Student: The target is UPF0473 protein LMHCC_1068 from Listeria monocytogenes serotype 4a.

Target sequence: MAEEHNHNHEEENIIWITNEEGKEEAYEILFDFDSKDFDKSYVLYFPAGKGEDEEIEILASSYIQDEEGKQGQLKPVETDEEWDMIEEILATFLADEDEE

Starting binder: SPVIVLEREPDFFVLYVDFDDPDAVAVALRLVRRARRIIEATRGEGSRDQELHRIGQPFLRFLQRRLRRRRRRQ

This is the structural model for those sequences.
């Protein structure tokens, strides 16, 4: 089975995406997950080498898993409902609760 | 002046962390503890638990790396 170069092949949690100028840009995967509600998988990622910056752009894409359970072609997240779900997941981990 | 802000844009999110805030380490440690609690609470075999557990591990690693940046800046 062959993989497209804009289809994620990760050895160290990196995906390569071809930009509008035809150049490949590296992104680091934050996490991925499956949604049964939308029958899709989702991956969140940010520009490689920028994970320690004070300001990070976190991008999200959807995909259908290929025959081997790996990421298929990345596609845009299409609906506000999907963006709402992704935001809720991020908010779950980013809630600042006081302890002790 | 929140230490951590998540802003929603039409096609992405912006995560901002104010490493210069004196509370930055305390906030980051609370988030690390929160991620650990979620990971521990989701060890079951439920479908939702499995996804949150799957998300929690790399998210914890991401937070810990940001803590190392803060310590290097001091």
């Amino acid at each position: 089975m062959a993989e497209e170069h804009n289809h994620n092949h990760e050895e160290e949690n990196i995906i390569w995406i071809t930009n509008e100028e035809g150049k490949e840009e590296a992104y680091e995967i934050l996490f991925d997950f499956d949604s049964k509600d939308f029958d899709k998988s989702y991956v969140l990622y940010f520009p490689a080498g920028k994970g320690e910056d004070e300001e990070i752009e976190i991008l999200a894409s959807s995909y259908i898993q290929d025959e081997e359970g790996k990421q298929g072609q990345l596609k845009p997240v299409e609906t506000d409902e999907e963006w709402d779900m992704i935001e809720e997941i991020l908010a779950t981990f980013l809630a600042d609760e006081d302890e002790e | 002046s929140p230490v951590i802000v998540l802003e929603r844009e039409p096609d992405f999110f912006v995560l901002y962390v104010d490493f210069d805030d004196p509370d930055a380490v305390a906030v980051a440690l609370r988030l690390v503890r929160r991620a650990r609690r979620i990971i521990e609470a989701t060890r079951g075999e439920g479908s939702r638990d499995q996804e949150l557990h799957r998300i929690g591990q790399p998210f914890l690693r991401f937070l810990q790396r940001r803590l190392r940046r803060r310590r290097r800046r001091q």

Every structure and binding effect discussed here is computed, not measured.

The first round makes the binder replacements Arg8Lys, Val17Arg, Arg66His and Arg69Lys. Arg8 forms salt bridges with target Asp84 and Glu87, while the other three hydrogen-bond to the target backbone from Gly51 to Glu54. What happens?

Tutor: The variant scores far below the start, which remains the baseline. It has no reliable bound arrangement. Lysine and histidine may not reproduce arginine's hydrogen bonding, but no single replacement can be blamed.

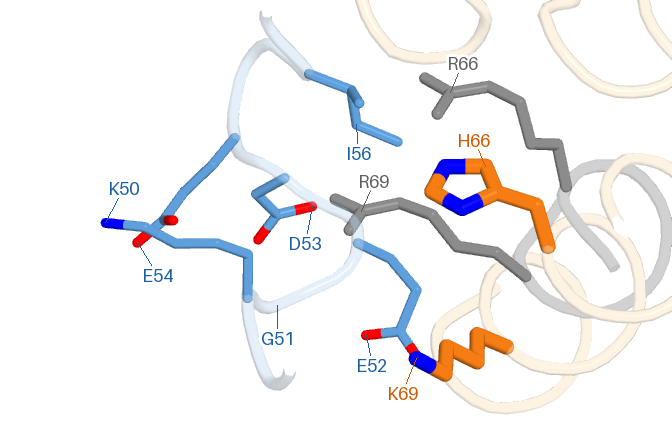
Arg66His and Arg69Lys near target Gly51, Glu52 and Asp53, with old side chains gray, new ones orange and target residues blue. Dashes in these pictures mark polar contacts in a single prediction; only those that persist from model to model count as bonds in the text.

Student: Round two tries Phe12Trp, Val27Met and Glu51Asn. Phe12 rests on target Glu57 and Leu59, Val27 on target Asp96, and Glu51 hydrogen-bonds to the backbone of target Asp34.

Tutor: This is a far poorer predicted binder. Asparagine should remove the repulsion from target Asp34, but the complex is too uncertain for contacts to explain the result.

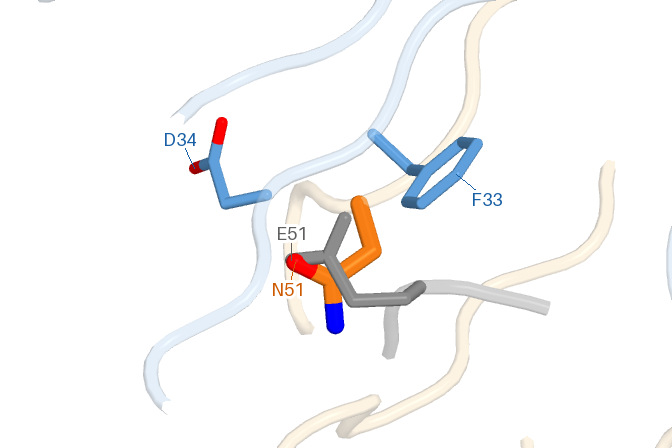
Glu51Asn beside target Phe33 and Asp34.

Student: What about Leu15Phe, Leu31Trp and Phe59His? All three original residues touch target Leu94, and Phe59 also meets target Leu30, Phe31 and Phe93.

Tutor: The modelled interaction gets much weaker, with no dependable placement of the binder. Two bulkier side chains and a polar histidine may together disrupt this hydrophobic cluster.

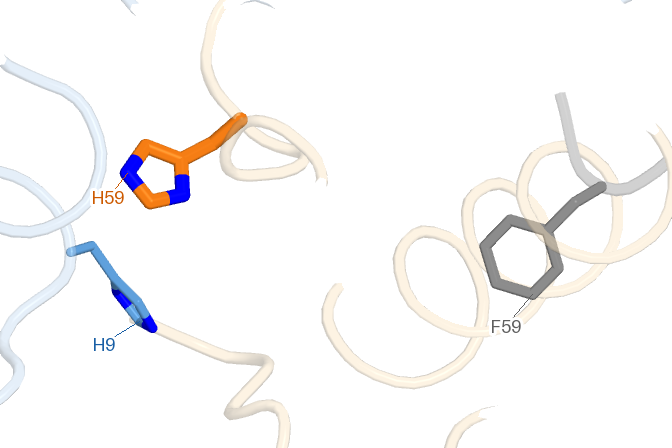
Phe59His with target His9, the old binder overlaid on the new pose.

Student: Round four brings Phe13Leu, Phe19Tyr and Phe59Met. On the binder's second strand, Phe13 contacts target Trp83, Ile86, Glu87 and Leu90. Phe19 touches target Glu54 from a loop, and Phe59 sits in that hydrophobic cluster.

Tutor: Together they are predicted to strengthen binding, and all three enter the baseline. Leu13 gives up target Ile86 and Leu90 but keeps its backbone bond to target Ile58. Tyr19 adds a hydrogen bond to the backbone of target Glu52, and Met59 adds target Leu90. The new hydroxyl or methionine's flexibility could be helping, though their effects cannot be separated.

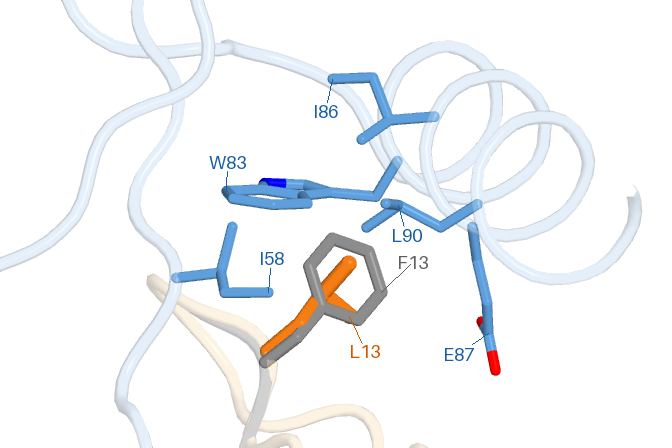
Phe13Leu among target Ile58, Trp83, Ile86, Glu87 and Leu90.

Student: Next are Leu13Tyr and Arg61Lys. Leu13 lies against target Trp83 and Glu87, while Arg61 has no lasting target contact.

Tutor: The pair scores below the baseline. Tyr13 reaches target Leu90 and bonds to the target helix's backbone, and Lys61 stays uninvolved. However, binder Arg8 loses target Asp80 and Trp83, so the ring may be displacing a useful neighbor.

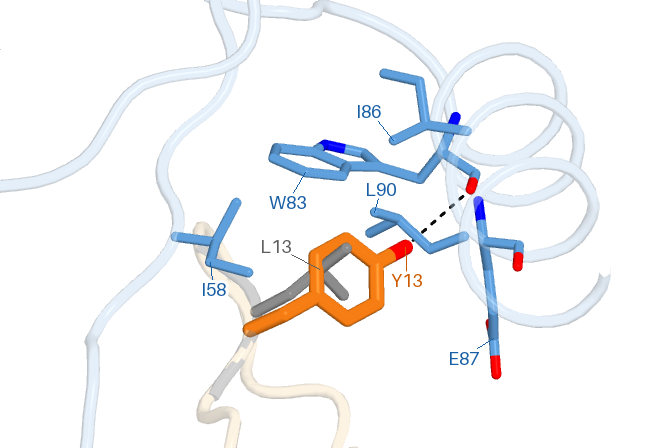
Leu13Tyr among target Ile58, Trp83, Glu87 and Leu90.

Student: Round six makes Ile55Val and Arg66Leu in the binder's second helix. Ile55 touches target Phe31, Phe33, Ile89 and Phe93, and Arg66 bonds to the backbone of target Gly51 and Asp53.

Tutor: The result is a better predicted binder, and both are carried forward. Val55 keeps the same partners, whereas Leu66 only grazes target Gly51. Binder Ile4 and Leu52 gain contacts with target Leu94 and Thr92, respectively. Perhaps the helix settles more comfortably, and the bonds from Arg66 appear dispensable here.

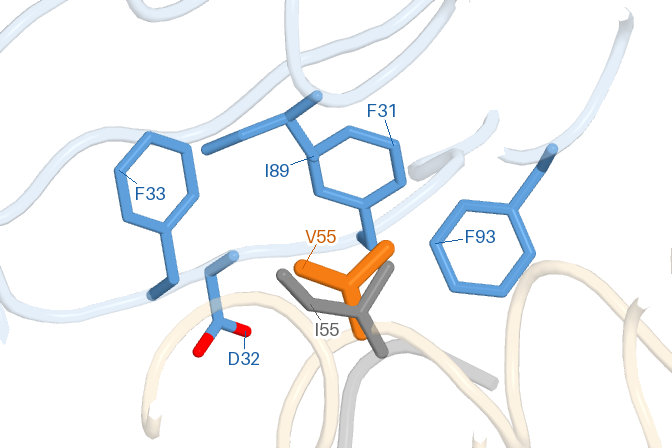
Ile55Val against target Phe31, Phe33, Ile89 and Phe93.

Student: How do Phe12Lys, Val14Arg, Leu15Phe and Met59Val fare? Phe12 and Val14 lie along target Glu55, Glu57 and Leu59. Leu15 touches target Ile56 and Ile58, and Met59 touches target Leu30, Phe31, Leu90 and Phe93.

Tutor: They are predicted to weaken binding. Lys12 and Arg14 form salt bridges to target Glu57 and Glu55, but Phe15 trades its packing against both isoleucines for target Leu94, and Val59 loses target Leu30 and Leu90. The charge pairs probably cannot repay the lost hydrophobic fit.

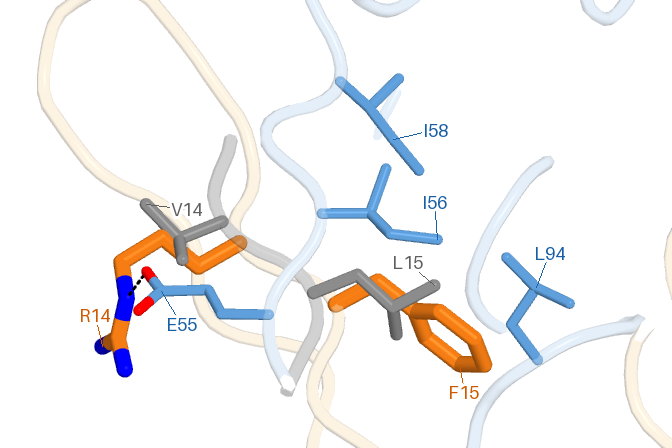
Leu15Phe and Val14Arg with target Glu55, Ile56, Ile58 and Leu94.

Student: Round eight pairs Val14Arg with Ser47Glu. Val14 touches target Glu55, and Ser47 has no regular partner.

Tutor: It scores slightly below the baseline. Arg14 bridges to target Glu55 and Glu57, while Glu47 just brushes target Lys36. Salt bridges often yield little because water competes for the charges, and binder Ile4 slipping off target Leu94 may tip the balance.

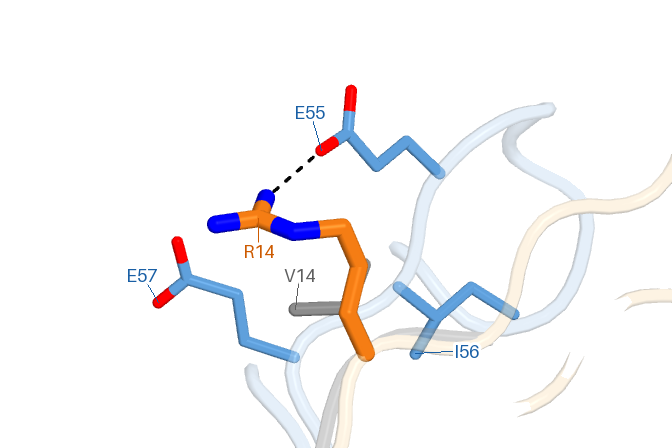
Val14Arg beside target Glu55, Ile56 and Glu57.

Student: Suppose Ser47Glu comes with Glu51Ile and Leu63Phe. In the baseline, Ser47 is free, Glu51 leans on target Phe33, and Leu63 hardly reaches target Phe93 and Leu94.

Tutor: Predicted binding is about unchanged, so the baseline stays. Ile51 adds target Ile89, Phe63 meets target Phe93 and Leu94 more fully, and Glu47 bonds to the backbone of target Lys36. Those gains may be offset, since Glu47 approaches the negative target Asp37 and binder Val55 loses target Ile89.

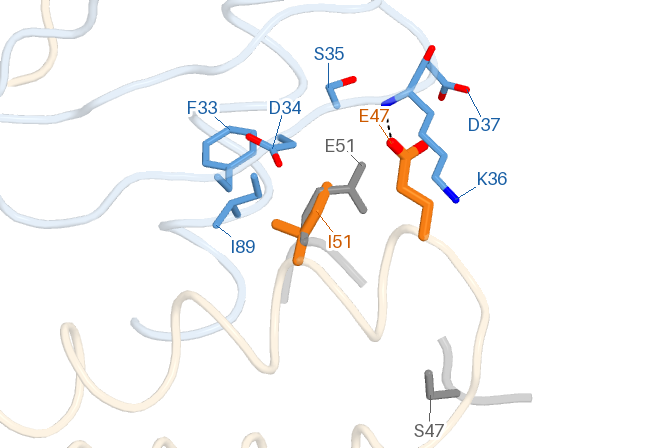
Glu51Ile and Ser47Glu near target Phe33, Lys36, Asp37 and Ile89.

Student: Round ten makes Ser47Glu and Glu51Ile from the same baseline, now with Tyr16Arg. Tyr16 lies against target Glu55.

Tutor: Again the design scores about level. Arg16 forms a salt bridge with target Glu55, and Glu47 and Ile51 repeat their contacts. Target Ile89 again passes from binder Val55 to Ile51, which suggests that packing is merely being redistributed.

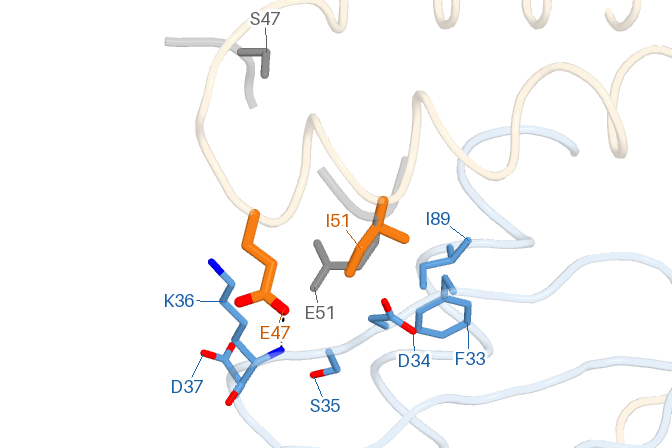
Glu51Ile and Ser47Glu with target Phe33, Ser35, Lys36 and Ile89.

Student: What of Phe12Ala, Glu51Ile, Arg54His and Val55Ala? Phe12 covers target Glu57 and Leu59, Glu51 touches target Phe33, and Arg54 pairs with target Asp32. Val55 sits among target Phe31, Phe33, Ile89 and Phe93.

Tutor: The modelled interaction becomes far weaker, and no trustworthy complex emerges. Glu51Ile has been tolerated in other combinations, so the likelier causes are the nonpolar surface removed by the alanines and the loss of arginine's charge.

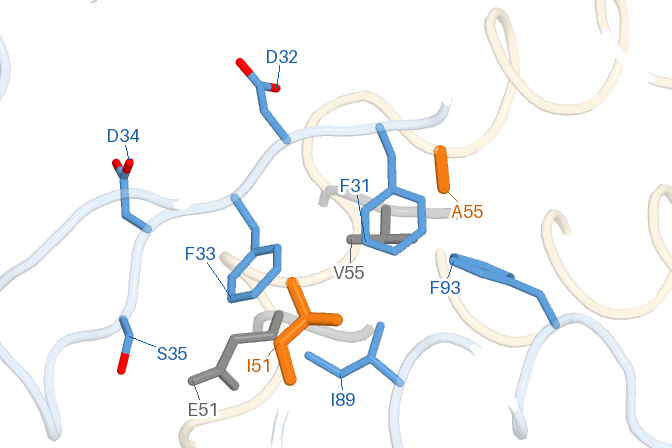
Val55Ala and Glu51Ile with target Phe31, Phe33, Ile89 and Phe93.

Student: Round twelve has Leu13Phe, Val17Lys, Leu31Phe and Gln50Glu. Leu13 touches target Trp83 and Glu87, Val17 pairs backbones with target Glu54, Leu31 meets target Leu94, and Gln50 has no steady partner.

Tutor: It scores far below the baseline. Yet Phe13 regains target Ile86 and Leu90, Lys17 bonds to the backbone of target Glu52 and Asp53, Phe31 adds target Asp96, and Glu50 pairs with target Lys36. Binder Arg8 loses target Asp80 and binder Ile4 loses target Leu94, which may contribute, but the contacts do not explain so large a drop.

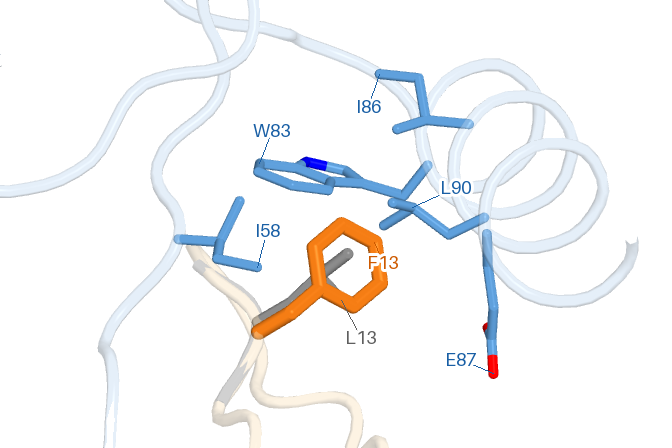
Leu13Phe among target Trp83, Ile86, Glu87 and Leu90.

Student: And Ala35Leu with Arg65Lys? Ala35, in the binder's first helix, touches target Phe93, and Arg65 forms a salt bridge with target Glu28.

Tutor: That gives a much poorer predicted binder, although both new residues keep those partners. Binder Ile4 and Leu6 lose target Leu94, and binder Ile38 loses target Thr92. Leucine might wedge the surfaces apart, but a cost from lysine cannot be excluded.

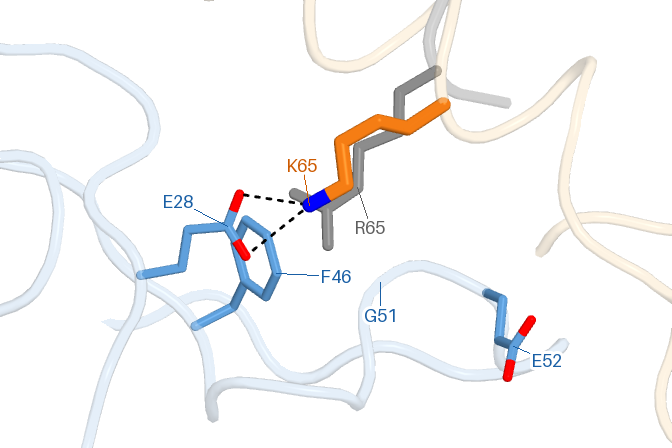
Arg65Lys near target Glu28, Phe46, Gly51 and Glu52.

Student: Round fourteen combines Val14Arg, Tyr16Arg, Ala35Thr and Gln50Arg. Val14 and Tyr16 flank target Glu55, Ala35 meets target Phe93, and Gln50 is unengaged.

Tutor: There is little change in predicted binding, and nothing is kept. Both strand arginines pair with target Glu55, Thr35 retains target Phe93, and Arg50 finds no partner. The contacts lost in the previous round disappear here too, so they alone cannot account for that drop.

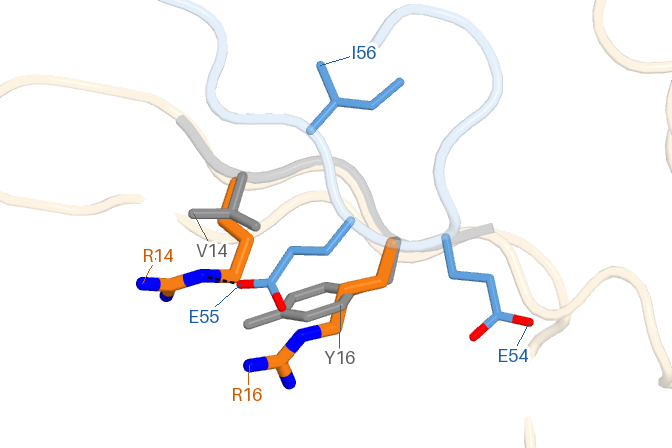
Tyr16Arg and Val14Arg along target Glu54, Glu55 and Ile56.

Student: Then come Asp11Asn, Tyr16Arg, Ala28Leu and Arg69Ala. Asp11 skims target Leu59 and Trp83, Tyr16 rests on target Glu55, Ala28 has no stable target contact, and Arg69 grazes target Glu52.

Tutor: The modelled interaction gets slightly stronger, making this the baseline. Asn11 and Arg16 keep the old contacts, Leu28 gains none, and Ala69 settles against target Glu52. Removing a negative charge near an acidic target may help, but the contacts offer no clear cause.

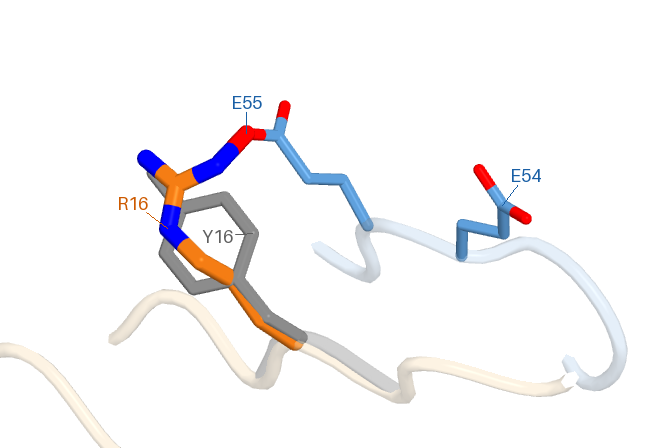
Tyr16Arg beside target Glu54 and Glu55.

Student: Round sixteen tries Val32Ile, Pro58Gly and Gln64Glu. Of these, only Pro58 consistently touches the target, at Phe31.

Tutor: It scores about the same and is not adopted. Gly58 barely reaches target Leu30 and Phe31, and the other two remain out of contact. The proline's packing therefore seems inessential.

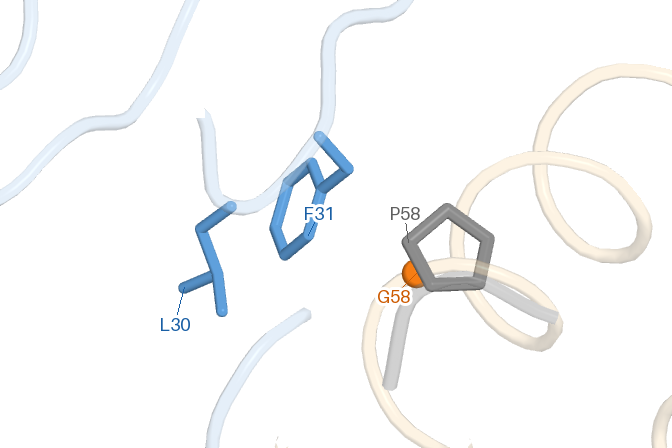
Pro58Gly next to target Leu30 and Phe31.

Student: What happens with Val14Arg, Ser47Tyr, Glu51Ile and Arg70Ala? Val14 touches target Glu55, and Glu51 now bonds to the backbone of target Asp34. Ser47 and Arg70 lack steady partners.

Tutor: The modelled interaction holds roughly even, and the baseline stands. Arg14 pairs with target Glu55, Tyr47 hydrogen-bonds to target Ser35 and Lys36, Ile51 meets target Phe33 and Ile89, and Ala70 stays free. Binder Arg54 loses its salt bridge to target Asp34, possibly cancelling any gain.

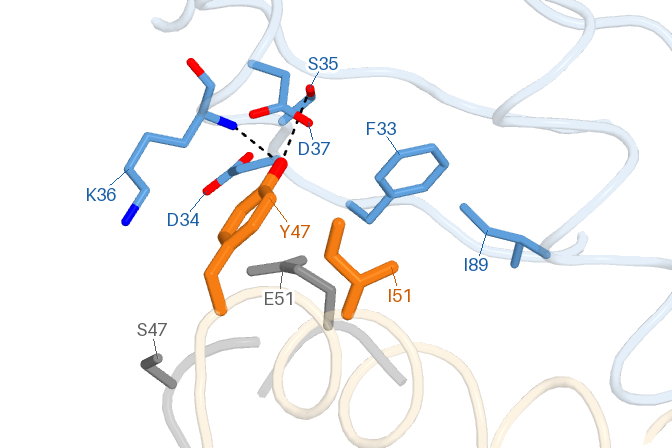
Glu51Ile and Ser47Tyr near target Phe33, Ser35, Lys36 and Ile89.

Student: Round eighteen makes Leu6His, Leu13Met, Asp20His and Pro58Met. Leu6 touches target Leu90, and Leu13 meets target Trp83 and Glu87. Asp20 sits near the like-charged target Glu54, and Pro58 rests on target Phe31.

Tutor: This set is predicted to weaken binding. His20 hydrogen-bonds to target Glu54 and Met58 keeps target Phe31, but His6 loses steady contact. Met13 shifts toward target Ile86 and Leu90, while binder Arg8 loses target Trp83 and its salt bridge to target Asp80. Poorer anchoring of the binder's first strand is a plausible cause.

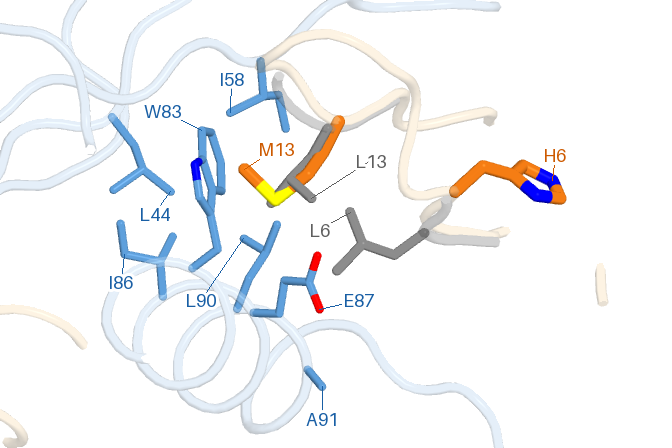
Leu13Met and Leu6His among target Ile58, Trp83, Ile86 and Leu90.

Student: How about Arg8Asn, Phe12Trp and Leu15Tyr? Arg8 bridges to target Asp80, Asp84 and Glu87, Phe12 covers target Glu57 and Leu59, and Leu15 fits against target Ile56, Ile58 and Leu94.

Tutor: The variant is a poorer predicted binder. Trp12 keeps the same partners, but Asn8 reaches only target Glu87 and cannot form salt bridges. Tyr15 keeps its backbone bond yet stops packing against the target isoleucines, as Phe15 does. Both the lost charge and the ring's fit probably matter.

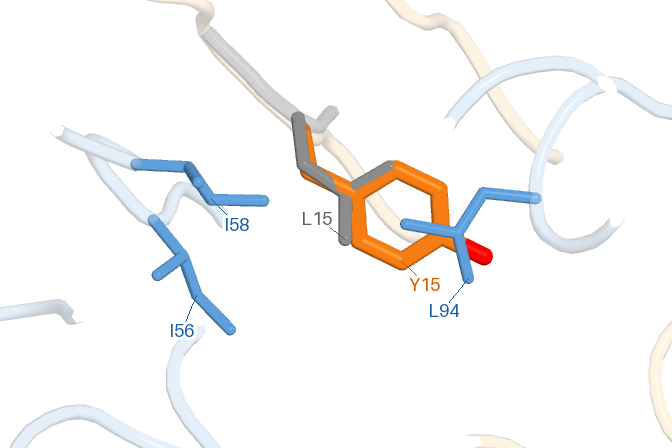
Leu15Tyr with target Ile56, Ile58 and Leu94.

Student: Which design comes out best overall?

Tutor: The baseline from round fifteen, a far better predicted binder than the start, with a confidently modelled interface. It carries Asp11Asn, Phe13Leu, Tyr16Arg, Phe19Tyr, Ala28Leu, Ile55Val, Phe59Met, Arg66Leu and Arg69Ala.

Its sequence is: SPVIVLEREPNFLVLRVDYDDPDAVAVLLRLVRRARRIIEATRGEGSRDQELHRVGQPMLRFLQRLLRARRRRQ

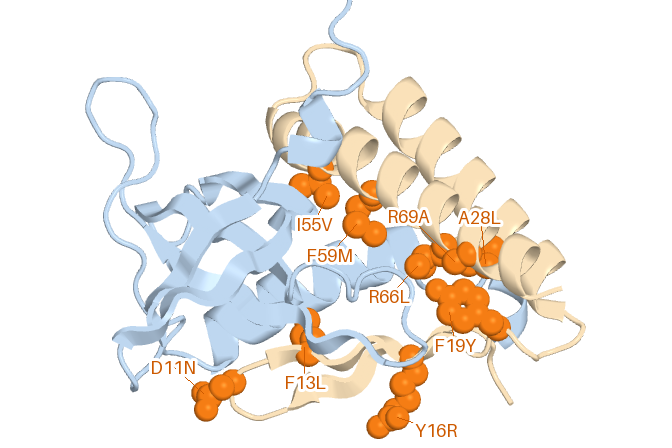
The whole final complex, with the target pale blue, the binder pale orange and side chains that differ from the start as orange spheres.

Student: So what does this target want from a binder?

Tutor: The predictions favor a strand whose residues 13, 15 and 17 pair backbones with target Ile58, Ile56 and Glu54, with leucine at binder positions 13 and 15. They also favor a fitted nonpolar surface over target Leu30, Phe31, Leu90, Phe93 and Leu94, supplied by binder Ile4, Leu6, Leu31, Val55, Met59 and Phe62, with a small residue at 35.

Around that core, they favor arginines facing acids: binder Arg8 with target Asp80, Asp84 and Glu87, binder Arg30 with target Asp96, binder Arg54 with target Asp32 and Asp34, and binder Arg65 with target Glu28 and Glu52. Binder Tyr19 adds a hydrogen bond to the target loop.

Because the replacements come in groups, what to avoid is an inference. Poorer predicted binders tend to have aromatic rings at binder positions 13, 15 or 31, long positive side chains at 17, histidine or shortened side chains in the nonpolar core, or no arginine at 8. Extra salt bridges from position 14 and extra contacts from 47 and 51 bring no clear predicted gain, so preserving the core's fit appears to matter more than adding contacts at its edge.